Fitting a nanobody to a DUF4926 domain

How can a binder cover a patch of hydrophobic side chains while also satisfying the charges and backbone groups around it? That is the problem posed by this largely helical site on a DUF4926 domain-containing protein from an unclassified Okeania. Every structure and binding effect described here is computed, and none has been tested experimentally.

Target sequence: MPYITSIEQIGLEKGEQIGIVKSSKESIITVLETRFENVPTNIVDAVNQIDNIKSLKQLTKTAVLIDYLESFADLLPHK

Starting nanobody: QVKLEESGGGLVQAGGSLRLSCAASGSTRGILIMGWFRQAPGKEREFVADILTAVDKTYYADSVKGRFTIYRDNYKNTVYLQMNSLKPEDTAVYYCNADKVNVDYDYWGQGTQVTVSS

In silico complex, binder last:
């Protein structure tokens, strides 16, 4: 009988999470560029450093709704 | 670290009102969401309301829509839950919750008891 080990299941789940993270970052940047035309590279770089799927989901909603790019940038980690 | 401190719970008659407060302190930069969950005895913790901090967009559980209002004090990182037309089924411990950018866990308060008597 086929059986998925705990290690194999962890590997499958991690691969899905990596894909969601990449897609979420791309969506955030696309939304910001569409709404604000010119998104500074420091903001793009900061978005790309975020790995937490829950944060990226909420940042996607924020990117759609926020009035000013600076207000979005204030949520991100600074260098 | 973020610390969340709830207040405003108590005993109230059905039909009455209460206002809960949750003050966030510590490293509060990057908080994306603040909100409220509740847990009645023997039940799982359930979502009540939250607010997306940068844009003040609010979301409510169906069971509280039209009766509860969540709002925020921008300068104090404090979230309020105005609870009107309270019912006995609203009896629970109410927990403040915060989600901070790029943190893998949520922040939780210790909870405040709300008891609604018939």
């Amino acid at each position: 009988m086929p059986y998925i080990t705990s290690i194999e299941q962890i590997g499958l789940e991690k691969g899905e999470q990596i894909g969601i993270v990449k897609s979420s970052k791309e969506s955030i940047i696309t939304v910001l560029e569409t709404r604000f035309e010119n998104v500074p590279t420091n903001i793009v770089d900061a978005v790309n450093q975020i790995d937490n799927i829950k944060s990226l989901k909420q940042l996607t909603k924020t990117a759609v709704l926020i009035d000013y790019l600076e207000s979005f940038a204030d949520l991100l980690p600074h260098k | 670290q973020v610390k969340l401190e709830e207040s405003g719970g108590g005993l109230v008659q059905a039909g009455g009102s209460l206002r809960l407060s949750c003050a966030a302190s510590g490293s509060t930069r990057g908080i994306l969401i603040m909100g409220w969950f509740r847990q009645a005895p023997g039940k799982e913790r359930e979502f009540v309301a939250d607010i997306l901090t940068a844009v003040d967009k609010t979301y409510y559980a169906d069971s509280v829509k039209g009766r509860f209002t969540i709002y925020r004090d921008n300068y104090k990182n404090t979230v309020y839950l105005q609870m009107n037309s309270l019912k006995p089924e609203d009896t629970a411990v109410y927990y403040c919750n915060a989600d901070k950018v790029n943190v893998d866990y949520d922040y939780w308060g210790q909870g405040t008891q709300v008891t609604v008597s018939s």

Residues are numbered sequentially along each chain, without an antibody numbering scheme. The nanobody reaches the target with all its binding loops, CDR1, CDR2 and CDR3. Each round makes substitutions in the incumbent, the best binder so far, and is judged against it.

1. Problem: Is Asn102→Phe worth making? Solution: Probably not; binding is predicted to fall. In CDR3, Asn102 rests against the target's Ile50, hydrogen-bonds to the backbone of Asp51 and Asn52, and bonds through its own backbone to the target's Ser55. With phenylalanine, the complex cannot be modeled reliably. A bulky ring without polar atoms presumably cannot replace an amide that pairs with a loop backbone.

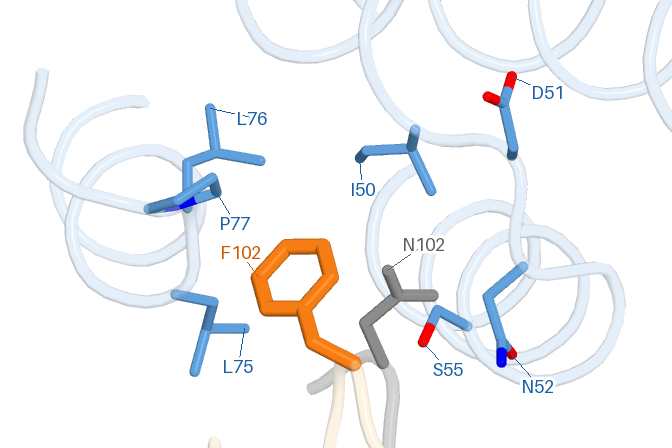
Asn102→Phe near the target's Ile50, Asp51, Asn52 and Ser55, with the old side chain gray, the new one orange and target residues blue. These views use one predicted model apiece and draw its polar contacts as dashes; some don't hold up in repeat predictions, and the text doesn't count them.

2. Problem: Which way does affinity move with Asp104→Ser? Solution: Upward, by prediction, and this becomes the incumbent. Asp104 in CDR3 hydrogen-bonds to the target's Asn52, which serine only brushes. Meanwhile the binder's Val101 gains contact with the target's Pro77. The hydrogen bond appears dispensable, and the benefit may come from the loop settling differently.

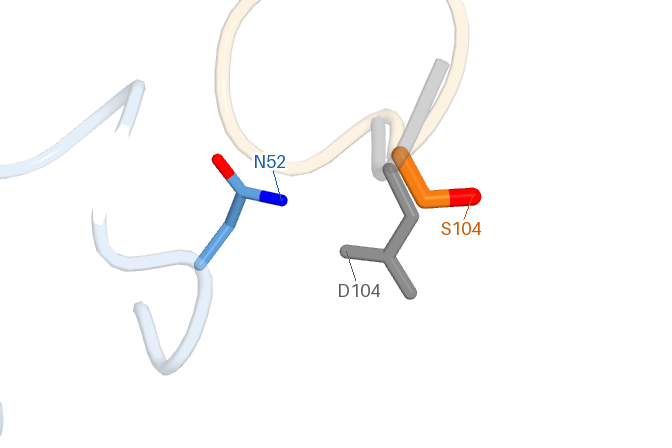
Asp104→Ser beside the target's Asn52.

3. Problem: Is Asn102→His beneficial, detrimental or neutral? Solution: Detrimental, according to the model. Asparagine's bonds to the target's Asp51 and Asn52 backbone give way to an uncertain binding arrangement. Histidine can donate and accept hydrogen bonds, so polarity alone seems insufficient. Both rings tried here suggest that the amide's size and geometry matter.

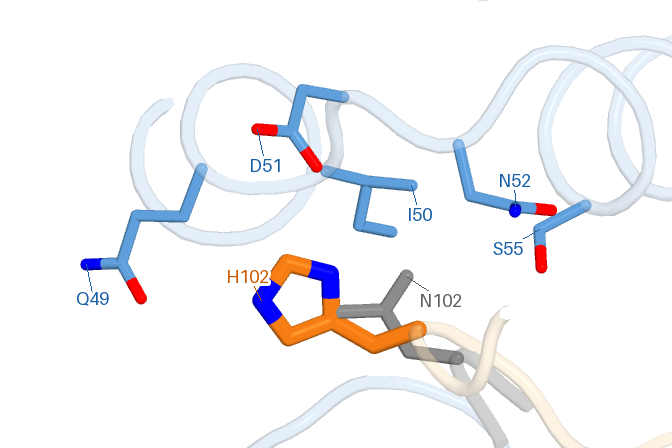
Asn102→His near the target's Gln49, Ile50, Asp51, Asn52 and Ser55.

4. Problem: Would Val103→Ala pay off? Solution: Not for binding; no change is expected, and the incumbent stays. Val103 in CDR3 grazes the target's Asn52 and Ser55, and alanine grazes only Asn52. Trimming so peripheral a side chain probably costs little. The binder's Leu52 also loses contact with the target's Gln58 and Lys61, without evident penalty.

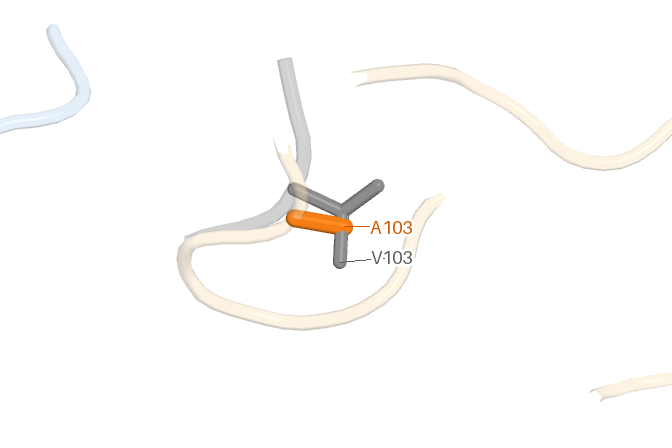
Val103→Ala, with no target residue near enough to draw.

5. Problem: In which direction does Arg29→Tyr shift affinity? Solution: Downward, in the prediction. Arg29 in CDR1 lies against the target's Asp74 and hydrogen-bonds to His78 and the backbone of Asp74 and Leu76. The tyrosine variant has no dependable placement on the target. A rigid ring with a lone hydroxyl probably cannot reach the partners that a flexible, polar side chain does.

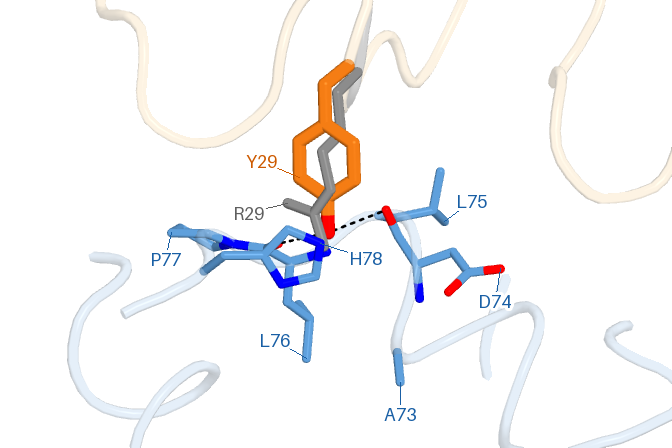
Arg29→Tyr by the target's Asp74, Leu76 and His78.

6. Problem: Choose a label for Val101→Phe: beneficial, detrimental or neutral. Solution: Strongly detrimental, as modeled. Val101 in CDR3 nestles against the target's Ile50 and Pro77, whereas phenylalanine leaves the docking unresolved. Both side chains are hydrophobic, so the likely difficulty is room for the ring.

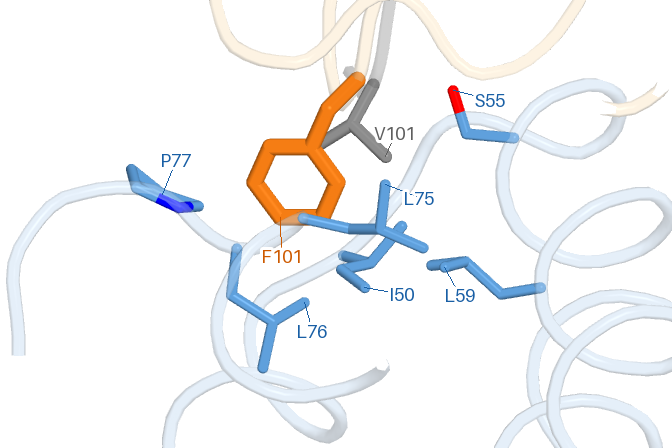
Val101→Phe among the target's Ile50, Leu59, Leu75 and Pro77.

7. Problem: Is Arg29→Met + Ile31→Pro worth trying? Solution: Probably not; weaker binding is predicted. Arg29 bonds to the target's Asp74, Leu76 and His78, while Ile31, also in CDR1, only skims Leu75. The variant yields no trustworthy complex. Methionine cannot donate side-chain hydrogen bonds and proline restricts the backbone, so either could be responsible.

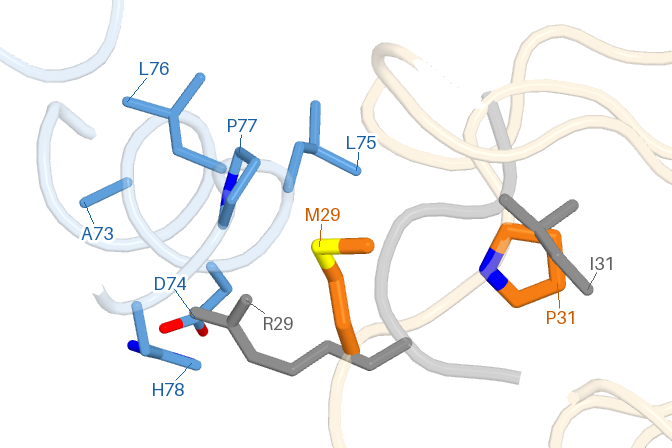
Arg29→Met + Ile31→Pro near the target's Asp74, Leu75, Leu76 and His78.

8. Problem: Where does affinity go with Asp99→Glu? Solution: Sharply upward, by prediction, giving a new incumbent. Asp99 in CDR3 leans on the target's Lys54 and forms a salt bridge with it. Glutamate keeps the bridge and adds a hydrogen bond to the target's Gln58. The extra methylene plausibly lets the carboxylate serve both partners along this helix.

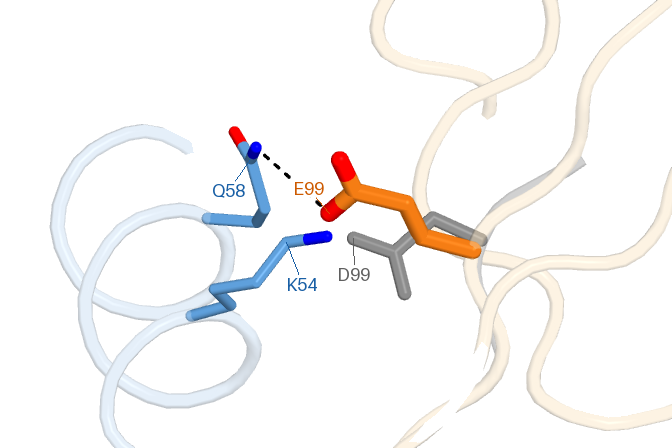
Asp99→Glu with the target's Lys54 and Gln58.

9. Problem: Does Ser104→Glu count as beneficial, detrimental or neutral? Solution: Neutral, as computed, so serine stays. Glutamate turns a glancing contact with the target's Asn52 into a hydrogen bond, without apparent reward. Since this acid matches serine, negative charge alone is unlikely to explain why aspartate fared worse here.

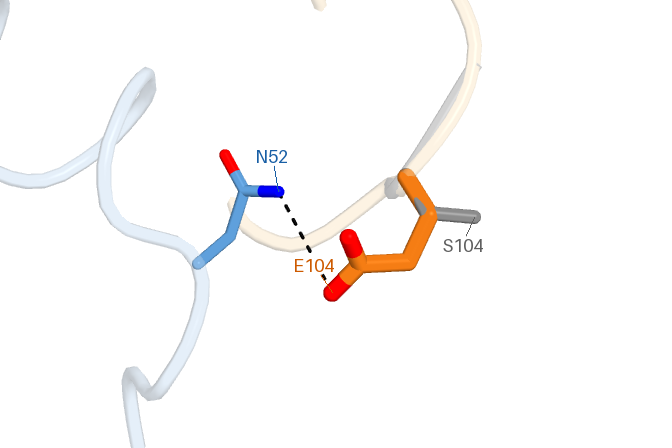
Ser104→Glu beside the target's Asn52.

10. Problem: Is there a case for Asp106→Glu? Solution: Probably not; binding is expected to weaken. Either acid at this CDR3 position forms a salt bridge with the target's Lys54. However, the binder's Glu99 loses its bond to Gln58, Leu32 leaves the target's Leu75, and Val101 trades Pro77 for Leu59. Although Glu99 lies closer against Lys54, the longer side chain at 106 seems to unsettle the wider fit.

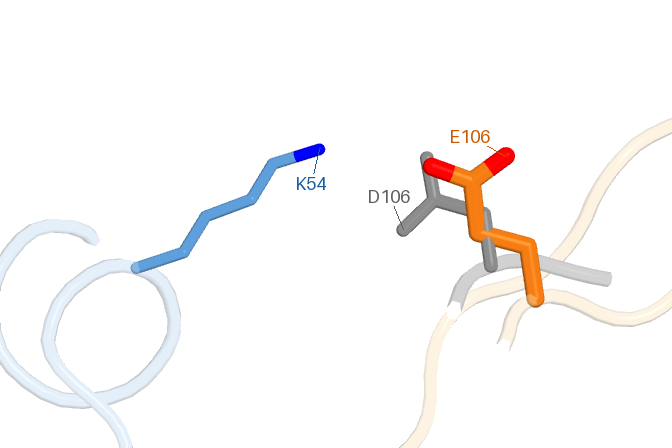
Asp106→Glu with the target's Lys54.

11. Problem: Which way does Lys57→Ile move affinity? Solution: Downward, the model says. Both side chains at this CDR2 position rest on the target's Leu65. The binder's Val55 and Val101 gain contact with the target's Thr62 and Leu59 respectively, but Glu99 loses its bond to Gln58. Lysine's unbranched chain may already cover Leu65 adequately, and branching may shift the binder.

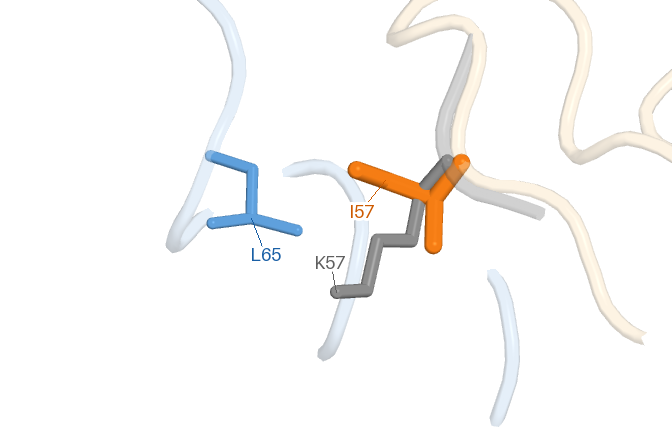
Lys57→Ile against the target's Leu65.

12. Problem: Label Leu52→Met as beneficial, detrimental or neutral. Solution: Neutral in the prediction, and leucine is kept. In CDR2, either hydrophobic side chain lies against the target's Lys61. The binder's Glu99 gains packing with Lys54 but loses its bond to Gln58, and Leu32 also leaves Gln58. Losing that bond evidently need not lower predicted binding, so it may not fully explain earlier declines.

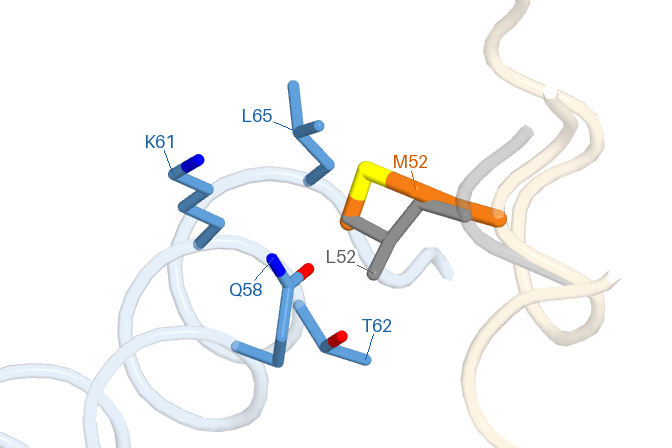
Leu52→Met near the target's Gln58, Lys61, Thr62 and Leu65.

13. Problem: Is Arg29→Tyr + Val103→Pro worthwhile? Solution: Probably not; a steep fall in binding is predicted. Arg29 bonds to the target's Asp74, Leu76 and His78, and Val103 just reaches Asn52 and Ser55. With both replaced, the binder's position is uncertain. Tyrosine alone was unfavorable on an earlier incumbent. Proline may add strain beside the binder's Asn102, but its share is not isolated.

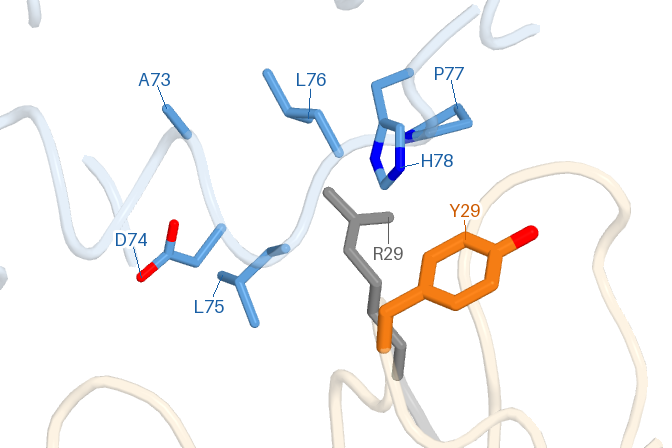
Arg29→Tyr near the target's Asp74, Leu76 and His78.

14. Problem: How does affinity respond to Ile31→Phe? Solution: It is predicted to stay put, and so does the incumbent. Both side chains only skim the target's Leu75, so the added bulk probably finds little to cover. Nearby, the binder's Arg29 exchanges its bonds to Asp74 and His78 for one to the Leu75 backbone, and lies against Leu76 and Pro77 instead of His78.

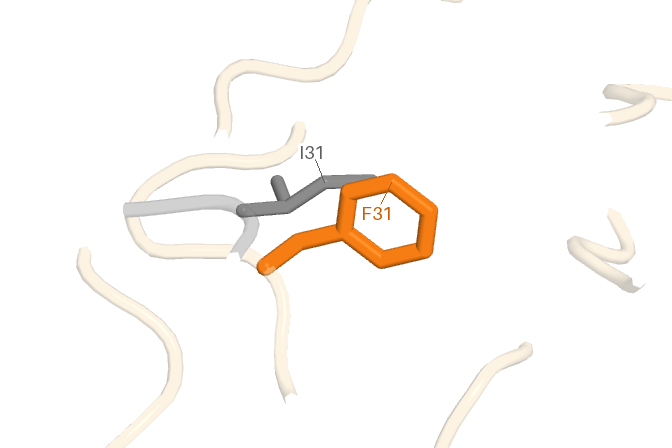
Ile31→Phe, with no target residue within drawing range.

15. Problem: Is Arg29→Gln + Ile33→Val beneficial, detrimental or neutral? Solution: Beneficial, as modeled, and the pair enters the incumbent. Glutamine preserves the hydrogen bonds to the target's His78 and the Asp74 and Leu76 backbone, suggesting that positive charge is unnecessary. Val33 in CDR1 keeps isoleucine's contact with the target's Gln58, which the binder's Glu99 now also lies against. Neither substitution is tested alone, so the credit cannot be divided.

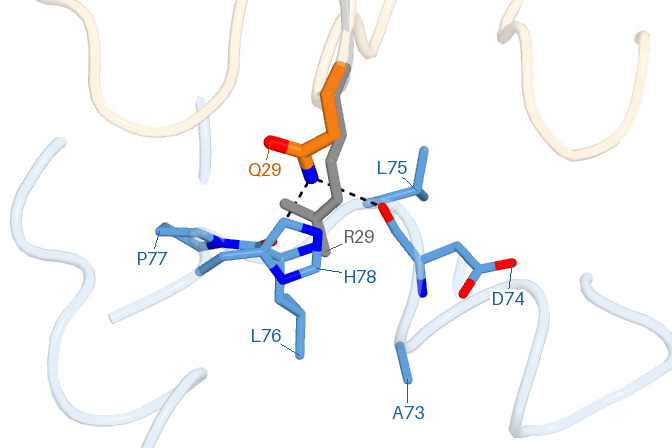
Arg29→Gln by the target's Asp74, Leu76 and His78.

16. Problem: Would Val55→Gln be worth it? Solution: Probably not; binding is predicted to drop greatly. Val55 in CDR2 sits against the target's Leu65 and Ile66. Glutamine still touches both, but the binder's Leu52 loses Gln58 and Lys61. Placing an amide against hydrocarbon likely costs it water without supplying a hydrogen-bond partner.

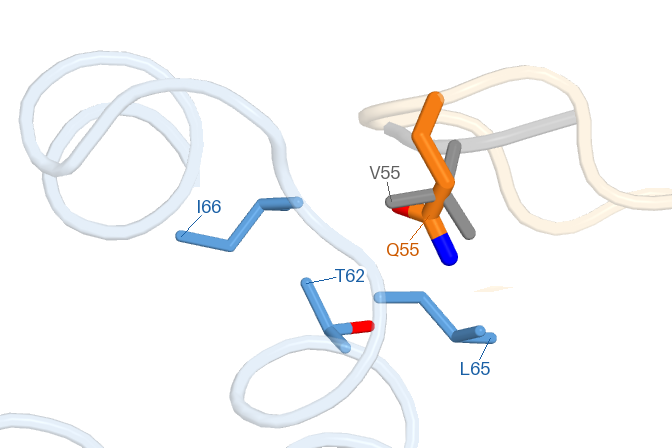
Val55→Gln near the target's Thr62, Leu65 and Ile66.

17. Problem: Which direction does affinity take with Lys100→Ile + Asp106→Gly? Solution: Far downward, by prediction. Position 100 in CDR3 only grazes the target's Ser55 before and after, while glycine abolishes the salt bridge from 106 to Lys54. The binder's Gln29 also loses its Leu76 bond and its packing against His78, and Glu99 its Gln58 bond. The missing bridge is a plausible cause, though the paired change prevents firm attribution.

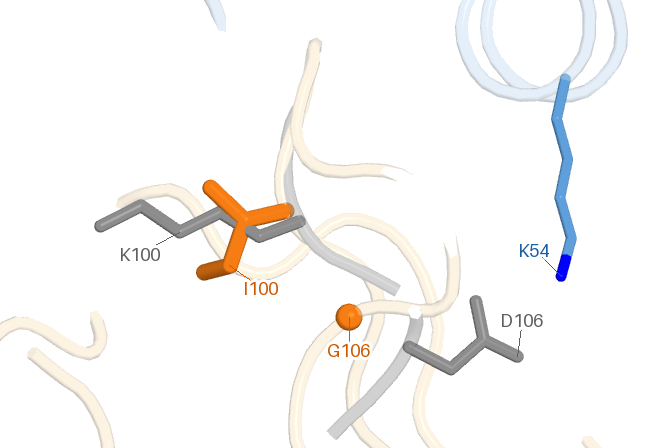
Lys100→Ile + Asp106→Gly, with the target's Lys54.

18. Problem: Choose a label for Thr53→Gly + Lys57→Arg: beneficial, detrimental or neutral. Solution: Detrimental, as computed. In CDR2, glycine gives up threonine's faint contact with the target's Leu75, arginine maintains lysine's contact with Leu65, and Leu52 slips off the target's Gln58. Added flexibility or arginine's broader tip could be at fault; the contacts do not settle it.

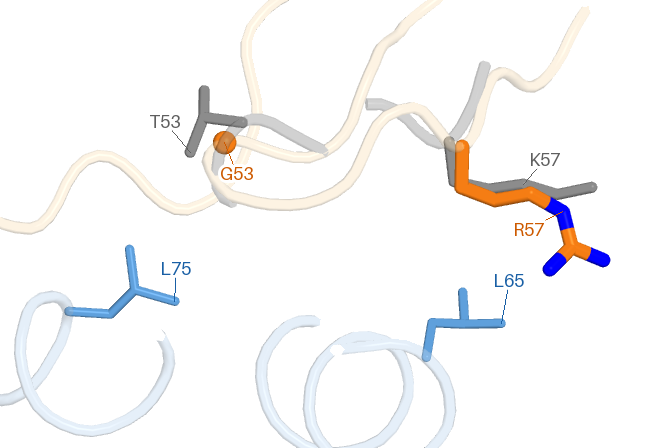
Thr53→Gly + Lys57→Arg near the target's Leu65 and Leu75.

The best design overall is the incumbent from round 15, carrying Arg29→Gln + Ile33→Val + Asp99→Glu + Asp104→Ser. Its interface is modeled with confidence, and it is predicted to bind far better than the starting nanobody.

Final nanobody: QVKLEESGGGLVQAGGSLRLSCAASGSTQGILVMGWFRQAPGKEREFVADILTAVDKTYYADSVKGRFTIYRDNYKNTVYLQMNSLKPEDTAVYYCNAEKVNVSYDYWGQGTQVTVSS

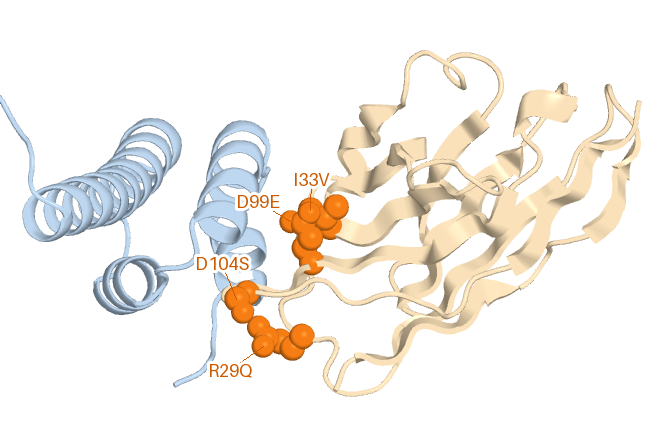
The whole final complex, with the target pale blue, the binder pale orange and the side chains that differ from the start as orange spheres.

What does this target want? The predictions favor well-placed polar groups around compact hydrophobic contacts. The target's Lys54 is best met by glutamate at binder position 99, long enough to reach Gln58 too, and aspartate at 106. Its exposed backbone calls for asparagine at 102, facing Asp51 and Asn52, and a flexible hydrogen-bond donor such as glutamine at 29, facing Asp74 and Leu76.

For hydrophobic packing, the predictions favor valine at binder position 101 against the target's Ile50 and Pro77, valine at 55 against Leu65 and Ile66, and lysine at 57 along Leu65. The binder's Leu32, Val33, Leu52 and Ala54 complete the modeled interface, though none is shown to be essential. Position 31 tolerates phenylalanine and 103 alanine, while 104 accepts serine or glutamate. The predictions argue against aromatic rings at 29, 101 and 102, a polar amide at 55, isoleucine at 57 and a longer acid at 106.